Designing an antibody Fv against the C2 domain of human synaptotagmin-13

The target, the synaptotagmin-13 C2 domain: GAGEVLLSISYLPAANRLLVVLIKAKNLHSNQSKELLGKDVSVKVTLKHQARKLKKKQTKRAKHKINPVWNEMIMFELPDDLLQASSVELEVLGQDDSGQSCALGHCSLGLHTSGSERSHWEEMLKNPRRQIAMWH

The starting Fv, numbered sequentially along each chain: VH: QVQLVQSGAEVKKPGASVKVSCKASGYTFTSYNIHWVRQAPGQGLEWMGYIEPEDGVTKYNEKFKGKATMTSDTSASTAYMELSSLRSDDTAVYYCARDDLYLPLLGHYWGQGTTVTVSS VL: DIVMTQSPSTLSASVGDRVTITCKASQSIDIALAWYQQKPGKAPKLLISDLSPSVSGVPSRFSGSGSGTEFTLTISSLQPDDFATYFCQQILTLPSTFGQGTKLEIK

Folding the sequences together gives this model.
Amino acid sequence: GAGEVLLSISYLPAANRLLVVLIKAKNLHSNQSKELLGKDVSVKVTLKHQARKLKKKQTKRAKHKINPVWNEMIMFELPDDLLQASSVELEVLGQDDSGQSCALGHCSLGLHTSGSERSHWEEMLKNPRRQIAMWH
Amino acid sequence: QVQLVQSGAEVKKPGASVKVSCKASGYTFTSYNIHWVRQAPGQGLEWMGYIEPEDGVTKYNEKFKGKATMTSDTSASTAYMELSSLRSDDTAVYYCARDDLYLPLLGHYWGQGTTVTVSS
Amino acid sequence: DIVMTQSPSTLSASVGDRVTITCKASQSIDIALAWYQQKPGKAPKLLISDLSPSVSGVPSRFSGSGSGTEFTLTISSLQPDDFATYFCQQILTLPSTFGQGTKLEIK
Repeated sequence: GAGEVLLSISYLPAANRLLVVLIKAKNLHSNQSKELLGKDVSVKVTLKHQARKLKKKQTKRAKHKINPVWNEMIMFELPDDLLQASSVELEVLGQDDSGQSCALGHCSLGLHTSGSERSHWEEMLKNPRRQIAMWH
Repeated sequence: QVQLVQSGAEVKKPGASVKVSCKASGYTFTSYNIHWVRQAPGQGLEWMGYIEPEDGVTKYNEKFKGKATMTSDTSASTAYMELSSLRSDDTAVYYCARDDLYLPLLGHYWGQGTTVTVSS
Repeated sequence: DIVMTQSPSTLSASVGDRVTITCKASQSIDIALAWYQQKPGKAPKLLISDLSPSVSGVPSRFSGSGSGTEFTLTISSLQPDDFATYFCQQILTLPSTFGQGTKLEIK
């Protein structure tokens, strides 16, 4: 399996900020390909509005492990009136010492999605200023 | 109500070690990280690192790697920090603090501090 | 590491004065800053952070402003209980770092 990532999202209306905290992952190479072997792991986070990329940011590299820990906050400036039609894409990347990388997993949070990913975005919208954490 | 109670003051000689305890109560111990902060006499605050009590995962400020070892005992709701190979410049007050969920924001919940004095 | 630099190091003021304390980050931390108050012999106490959903028990005379690299803590009308040392902390990335502190003394 691809494993799971624990992250929180929150929106601060007074500051026009979307906060994405990449906390940790588990089981990234449980029953899985050799692509994780020897690689550090990071997460690329892309903010979109109506499918158009607005901004992307990336965590620092965590040492190769099946359970990496980042505890890293990524902030995006995002006007409140854009929030409803916005989404965040996460791409989990493995990187070796040469800078070569591969995609290990992907998820999107937003109202255009379904399941826990949609529910996560919905809970953020309902609870301004609260950090809402879920595994994905 | 949340409370962090630290062990008492210690006087040590150079080269010795010391283990400071931080007993937590009033919340689910495994749900939050415990951070350690140093304050040398007349000086500011330095973040030393944290421990996640649920699984024992630690993160250290690089400055304190090899000096500090952080552990916890979940059955006793207690975090520990051991300082090794003590030198006089390790003389400080050492605080434990609980974070504000998934951030290095230490919040209102601090131990009272433990003074460690290293003198010959 | 992100270096946090506070100014002034010591500030003398009278009850009723308006004072400001500044904190500068060596690189942008956006709004990820916290302010603490510390009295002699006591642990620091969280005063202000934009990232906290609530900070109860803090008088309204305390306010914080700024983003990016420059931040201020303002006390609009000093009270006797406000004479203490104040620290800023960046809470964006590890290692978390504090300013050197500003001691607010009675004039």

All structures and binding outcomes here are computer predictions, and none has been measured.

The first step is VH Asp99Asn, at a CDR-H3 position with no stable contact to the target. Computed binding goes up, and the substitution enters the working design. The asparagine makes no stable contact either, but nearby VH Tyr102 trades target Leu6 for target Ser8 and Gln131, and VH Pro104 meets target Asn71. Removing the charge may let the loop settle differently.

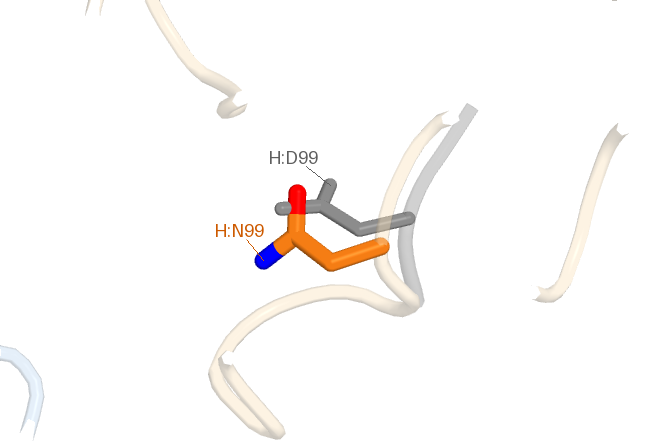
VH Asp99Asn, with the old side chain gray and the new one orange; target residues, blue in the close-ups, are too distant to appear here. Each close-up shows one of several predicted models, with close polar atoms joined by dashes; the text counts only contacts that most of the models share.

Next, VH Asp55Phe replaces a CDR-H2 residue salt-bridged to target Lys24, while VH His108Leu changes one without steady contact. Predicted binding is stronger, and both are carried forward. The phenylalanine lies against target Lys24 and Asn67, and VH Asn33 gains a hydrogen bond to target Asn71. The leucine stays off the target. An aromatic ring suits the hydrocarbon stem of a lysine, though this step cannot divide the credit.

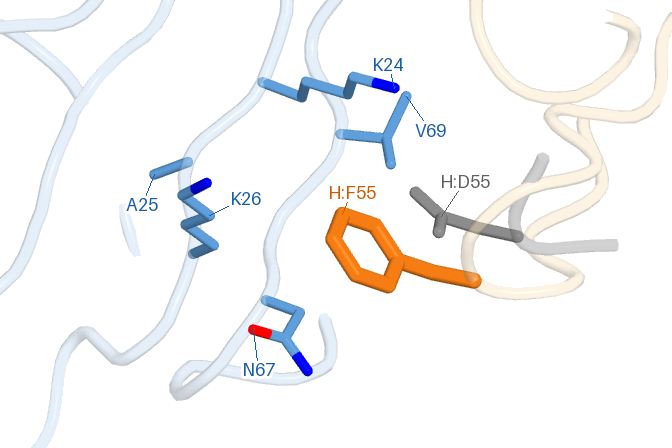
VH Asp55Phe beside target Lys24, Asn67 and Val69.

VH Tyr50Thr removes a ring that touches and hydrogen-bonds to target Asn71, and VL Leu92Phe enlarges a residue grazing target Met73 and Met75. The pair comes out behind in the prediction and is dropped. The phenylalanine rests on target Met75, but the threonine loses contact, probably because it is too short to deliver its hydroxyl.

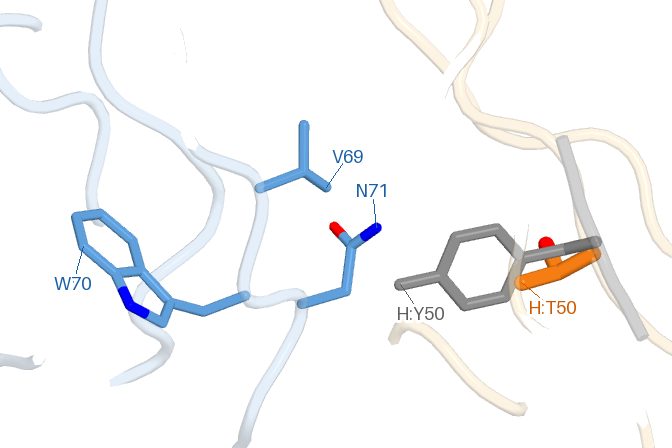
VH Tyr50Thr with target Val69, Trp70 and Asn71.

In CDR-H3, VH Leu101Ser alters a residue with no steady partner, and VH Leu103Ala trims one touching target Gln131. The combination is predicted to be harmless but brings no gain, so it is not kept. The serine meets target Ile23, and the alanine backbone hydrogen-bonds to target Gln131, perhaps offsetting packing lost elsewhere.

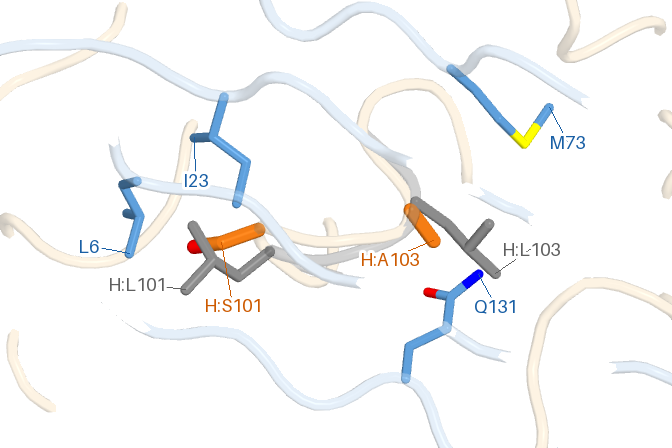
VH Leu101Ser and Leu103Ala near target Ile23, Met73 and Gln131.

VH Glu52Asp shortens a CDR-H2 residue that salt-bridges to target Lys24 and lies against both it and target Val69. Alongside it, VH Asn99Asp restores the starting residue at a noncontacting position. Computed binding is about level, and the working design stands. VH Asp52 retains the bridge and the valine contact, suggesting that either acid can serve, although the two substitutions could mask each other.

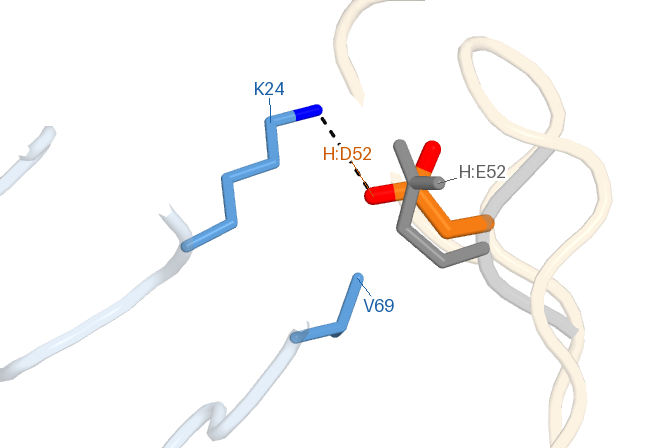
VH Glu52Asp with target Lys24 and Val69.

VH Glu52Gln neutralizes that same acid, while VH Tyr102Leu replaces a ring resting on target Ile23 and Ala133. Predicted binding is weaker, and neither is retained. The leucine finds target Ser10, Leu19 and Gln131, but the glutamine holds only target Val69, and VH Phe55 also slips off target Lys24. A looser hold on this lysine is a likely cost.

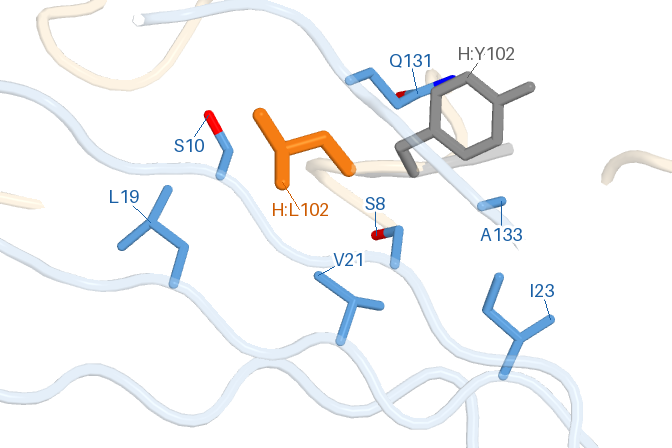
VH Tyr102Leu among target Ser10, Leu19, Ile23, Gln131 and Ala133.

VH Phe55Tyr adds a hydroxyl to the ring on target Lys24 and Asn67, and VH Pro104Asp replaces a proline on target Val21 and Asn71. Computed binding goes down sharply, so both are discarded. The tyrosine keeps only target Asn67. The aspartate hydrogen-bonds to target Asn71 but leaves the valine, while VH Asn33 and VH Tyr50 lose contacts with that asparagine. Trading a rigid, nonpolar ring for a charge may disturb this patch, though either substitution could be responsible.

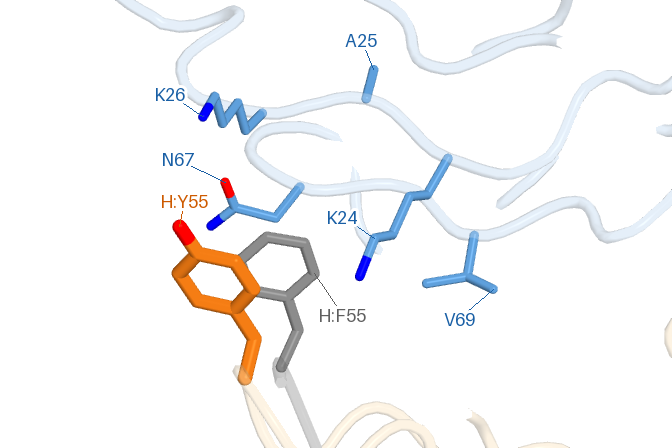
VH Phe55Tyr near target Lys24, Asn67 and Val69.

VL Ile29Trp enlarges a CDR-L1 residue that only brushes target Met75. It is predicted to be very harmful and is rejected. No reliable bound arrangement emerges, so contacts cannot explain the loss. This position commonly points inward to support the loop, where tryptophan may not fit.

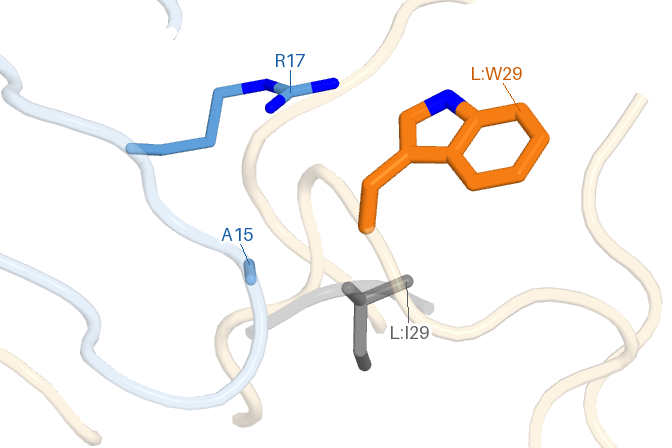
VL Ile29Trp with target Ala15 and Arg17, the old binder overlaid on the new pose.

VH Glu52Tyr puts an aromatic residue in place of the acid bridging to target Lys24. The variant comes out behind in the prediction and is set aside. Tyrosine still touches target Lys24 and Val69 and even hydrogen-bonds to the lysine, but VH Tyr50 loses target Asn71. A neutral hydrogen bond appears to be a poor replacement for the charge pair.

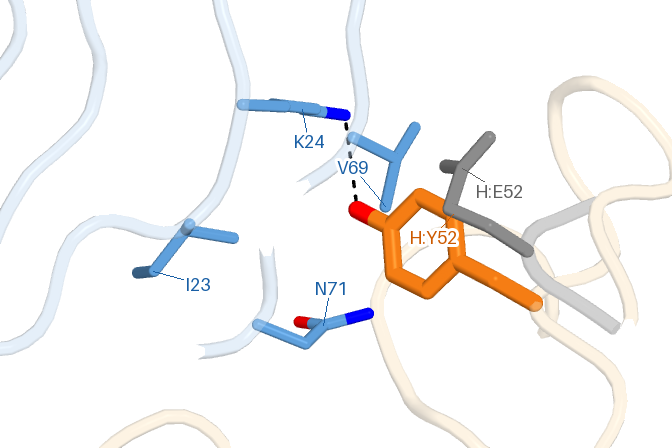
VH Glu52Tyr with target Lys24, Val69 and Asn71.

VH Ile34Met changes a CDR-H1 residue without steady contact, and VL Leu94Val shortens a CDR-L3 residue skimming target Lys60. Predicted binding is slightly stronger, and both join the working design. The methionine stays off the target and the valine still skims the lysine, so the contacts leave this small gain unexplained.

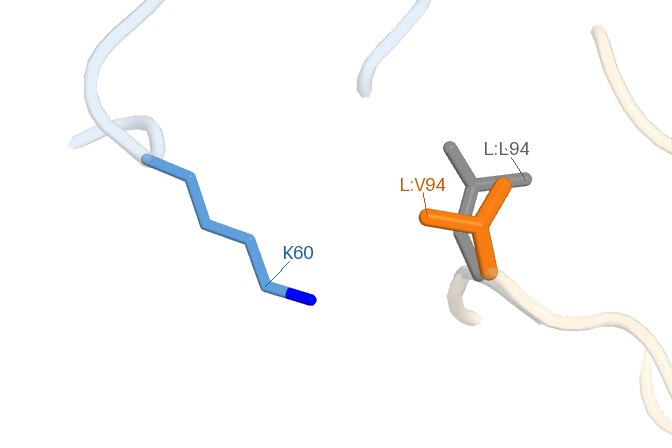
VL Leu94Val beside target Lys60.

Two starting residues return in the next step: VH Phe55Asp removes the ring from target Lys24 and Asn67, and VL Val94Leu alters the light contact with target Lys60. This is predicted to destabilize the complex greatly, and the working design is unchanged. The leucine backbone hydrogen-bonds to target Lys60, but the aspartate merely grazes target Val69 without recovering its salt bridge. Since VL Leu94 was tolerated earlier, losing the ring is probably the main cause.

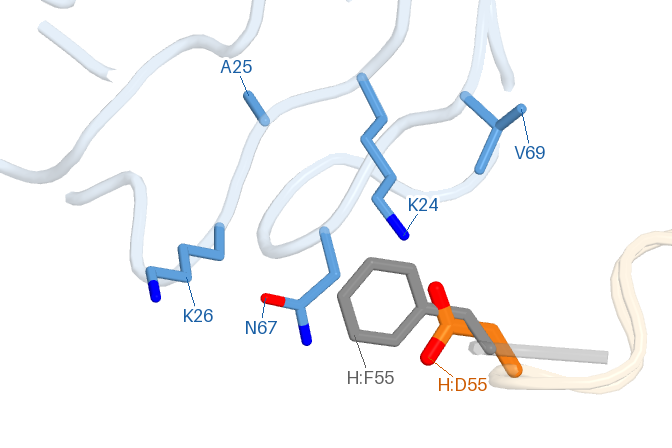
VH Phe55Asp near target Lys24, Asn67 and Val69.

VH Glu52His again replaces the acid paired with target Lys24. Computed binding goes down, and the glutamate stays. Histidine lies against target Lys24 and Val69 but forms no salt bridge, while VH Phe55 loses the lysine and VH Tyr50 loses target Asn71. Filling the space without a negative charge seems insufficient.

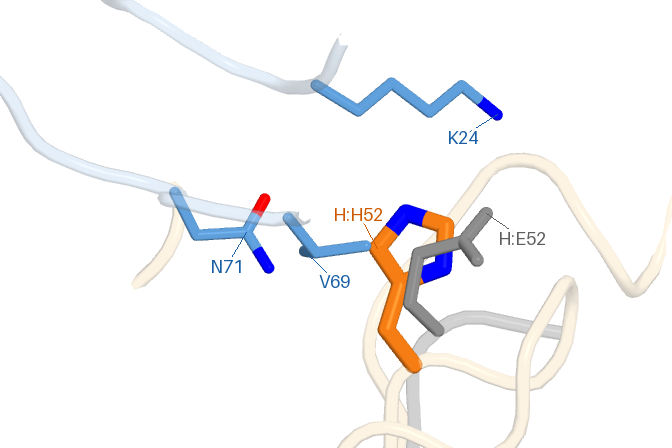
VH Glu52His with target Lys24, Val69 and Asn71.

VH Phe55Ser takes away the ring on target Lys24 and Asn67, and VL Asp30Ile replaces a CDR-L1 acid that bridges to target Arg17 and touches target Met75. Predicted binding is far weaker, and both are dropped. The Fv cannot be placed with confidence. It may have lost an anchor on each chain, but their separate costs are unknown.

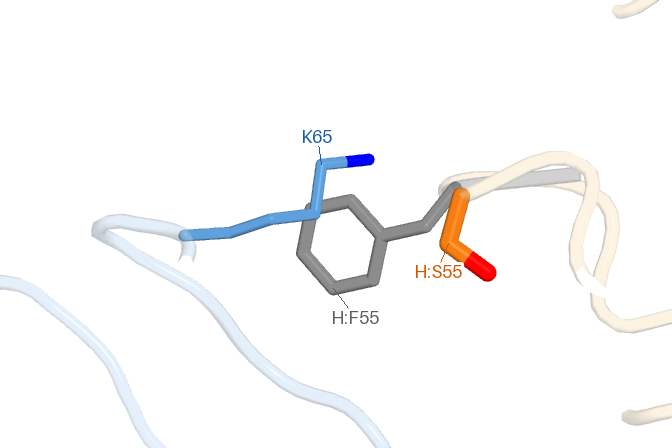
VH Phe55Ser with target Lys65, the old binder overlaid on the new pose.

VH Val57Ile extends a residue on target Val69, while VH Tyr102Ser shrinks one that now touches target Gln131 and hydrogen-bonds to it through the backbone. The pair probably comes out behind in the prediction and is not adopted. Isoleucine adds target Lys65, and serine hydrogen-bonds to target Ser8 while still touching the glutamine. Any loss might reflect the missing tyrosine ring, or VH Phe55 coming away from target Lys24.

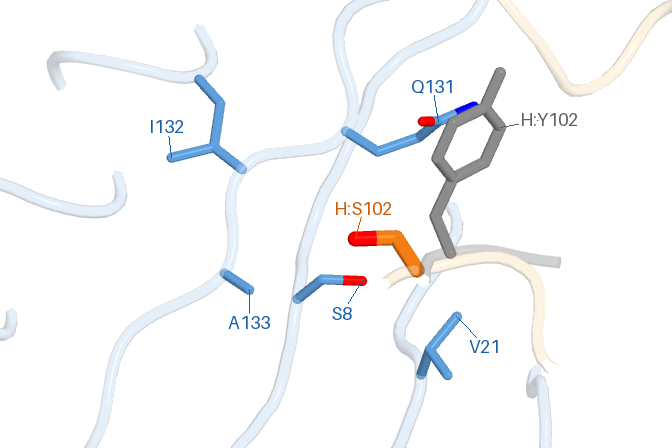
VH Tyr102Ser near target Ser8, Val21 and Gln131.

VH Asp100Leu and VL Leu92Lys change marginal contacts, the former with target Gln131 and the latter with target Met73 and Met75. Together they are predicted to be harmful and are left out. The leucine still only grazes the glutamine, the lysine brushes target Met73, and VH Tyr102 stops resting on target Gln131. A charge beside methionines may be unfavorable, or the aspartate may help shape CDR-H3.

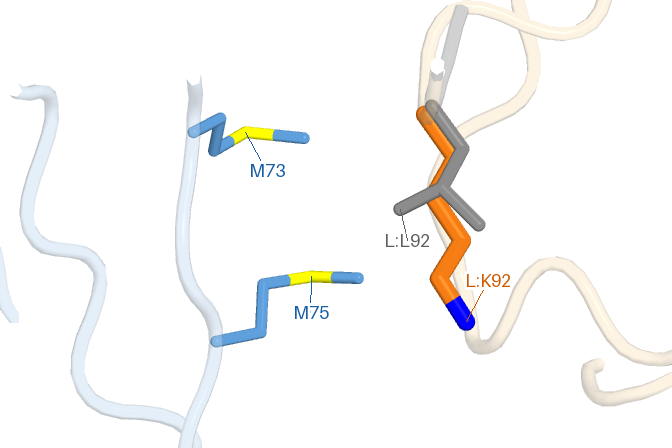
VL Leu92Lys beside target Met73 and Met75.

VH Leu101Trp enlarges a residue now skimming target Ile23 and Gln131, and VL Leu92Ile reshapes the one near target Met73 and Met75. Computed binding falls, so neither is kept. The isoleucine remains marginal. Tryptophan lies on target Gln131 and hydrogen-bonds to its backbone, but VH Tyr102 loses its packing there, suggesting that the two rings compete for one surface.

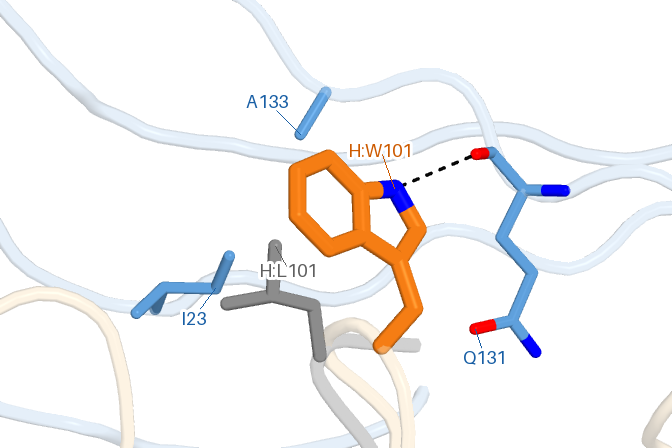
VH Leu101Trp with target Ile23, Gln131 and Ala133.

VH Val57Gly deletes the CDR-H2 side chain resting on target Val69. The substitution is predicted to destabilize the complex, and valine stays. Glycine scarcely reaches target Val69, and new hydrogen bonds elsewhere do not compensate. This small hydrophobic contact likely matters, although glycine may also loosen the loop.

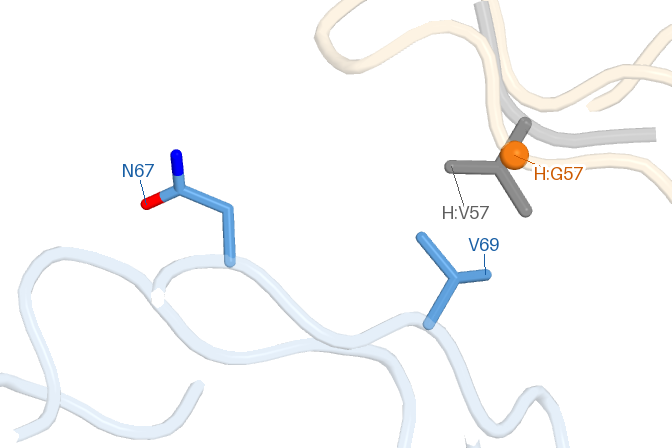
VH Val57Gly near target Asn67 and Val69.

VH Glu52Met makes the partner of target Lys24 nonpolar, and VH Leu101Tyr changes the residue brushing target Ile23 and Gln131. Predicted binding weakens, and both are rejected. Methionine touches target Val69 and Asn71, while tyrosine only grazes target Gln131. Target Lys24 loses its salt bridges to both VH Glu52 and VH Glu54, a plausible reason for the decline.

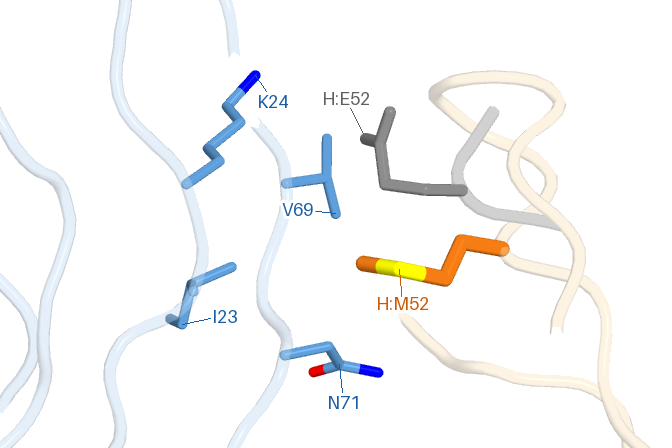
VH Glu52Met with target Lys24, Val69 and Asn71.

VH Glu52Thr removes the acid on target Lys24 and Val69, and VH Pro104Gln replaces the proline on target Val21 and Asn71. The pair comes out far behind in the prediction and is discarded. There is no dependable pose to interpret, though losing a charge pair and a loop constraint together could well be costly.

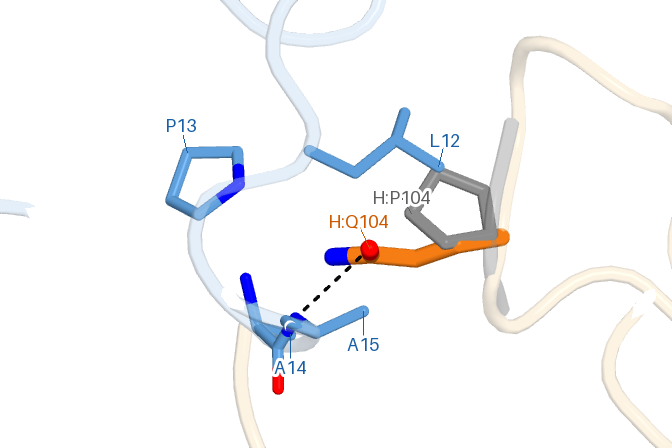
VH Pro104Gln with target Leu12 through Ala15, the old binder overlaid on the new pose.

The best design carries VH Ile34Met, Asp55Phe, Asp99Asn and His108Leu together with VL Leu94Val. Its predicted binding is far stronger than that of the starting Fv, and its interface is modelled with confidence.

Its sequence is: VH: QVQLVQSGAEVKKPGASVKVSCKASGYTFTSYNMHWVRQAPGQGLEWMGYIEPEFGVTKYNEKFKGKATMTSDTSASTAYMELSSLRSDDTAVYYCARNDLYLPLLGLYWGQGTTVTVSS VL: DIVMTQSPSTLSASVGDRVTITCKASQSIDIALAWYQQKPGKAPKLLISDLSPSVSGVPSRFSGSGSGTEFTLTISSLQPDDFATYFCQQILTVPSTFGQGTKLEIK

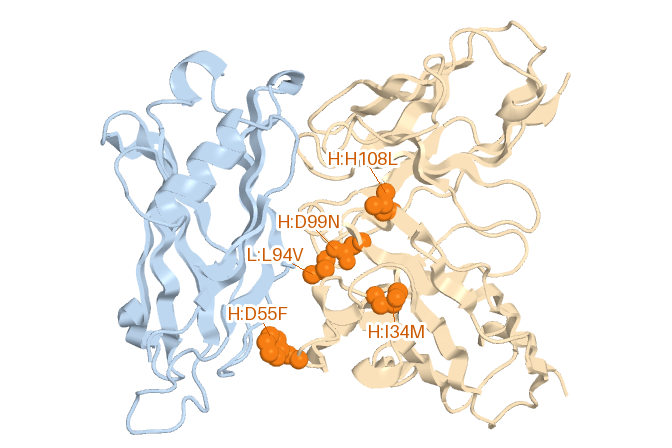
The final complex, with the target pale blue, the binder pale orange and the side chains that differ from the start as orange spheres.

The predictions favor a CDR-H2 that surrounds target Lys24 with both negative charge and nonpolar surface. That means an acid at VH 52, supported by VH Glu54, and phenylalanine at VH 55, which also reaches target Asn67. Beside them, a small branched side chain at VH 57 covers target Val69, while VH Tyr50 and VH Asn33 hydrogen-bond to target Asn71.

In CDR-H3, the favored arrangement has asparagine at VH 99, tyrosine at VH 102 against target Gln131, and proline at VH 104 on target Val21 and Asn71. VL Asp30 supplies an acid for target Arg17, and VL Leu51 a hydrophobic partner for target Leu19 and Met73. Several of these preferences rest on paired substitutions or modelled contacts alone, and are correspondingly less certain.

The predictions disfavor losing the charge at VH 52, small polar residues at VH 55, glycine at VH 57, tryptophan at VL 29 and probably polar replacements for VH Pro104. Extra contacts tend to bring no computed gain when they come at the expense of the hold on target Lys24 and Asn71.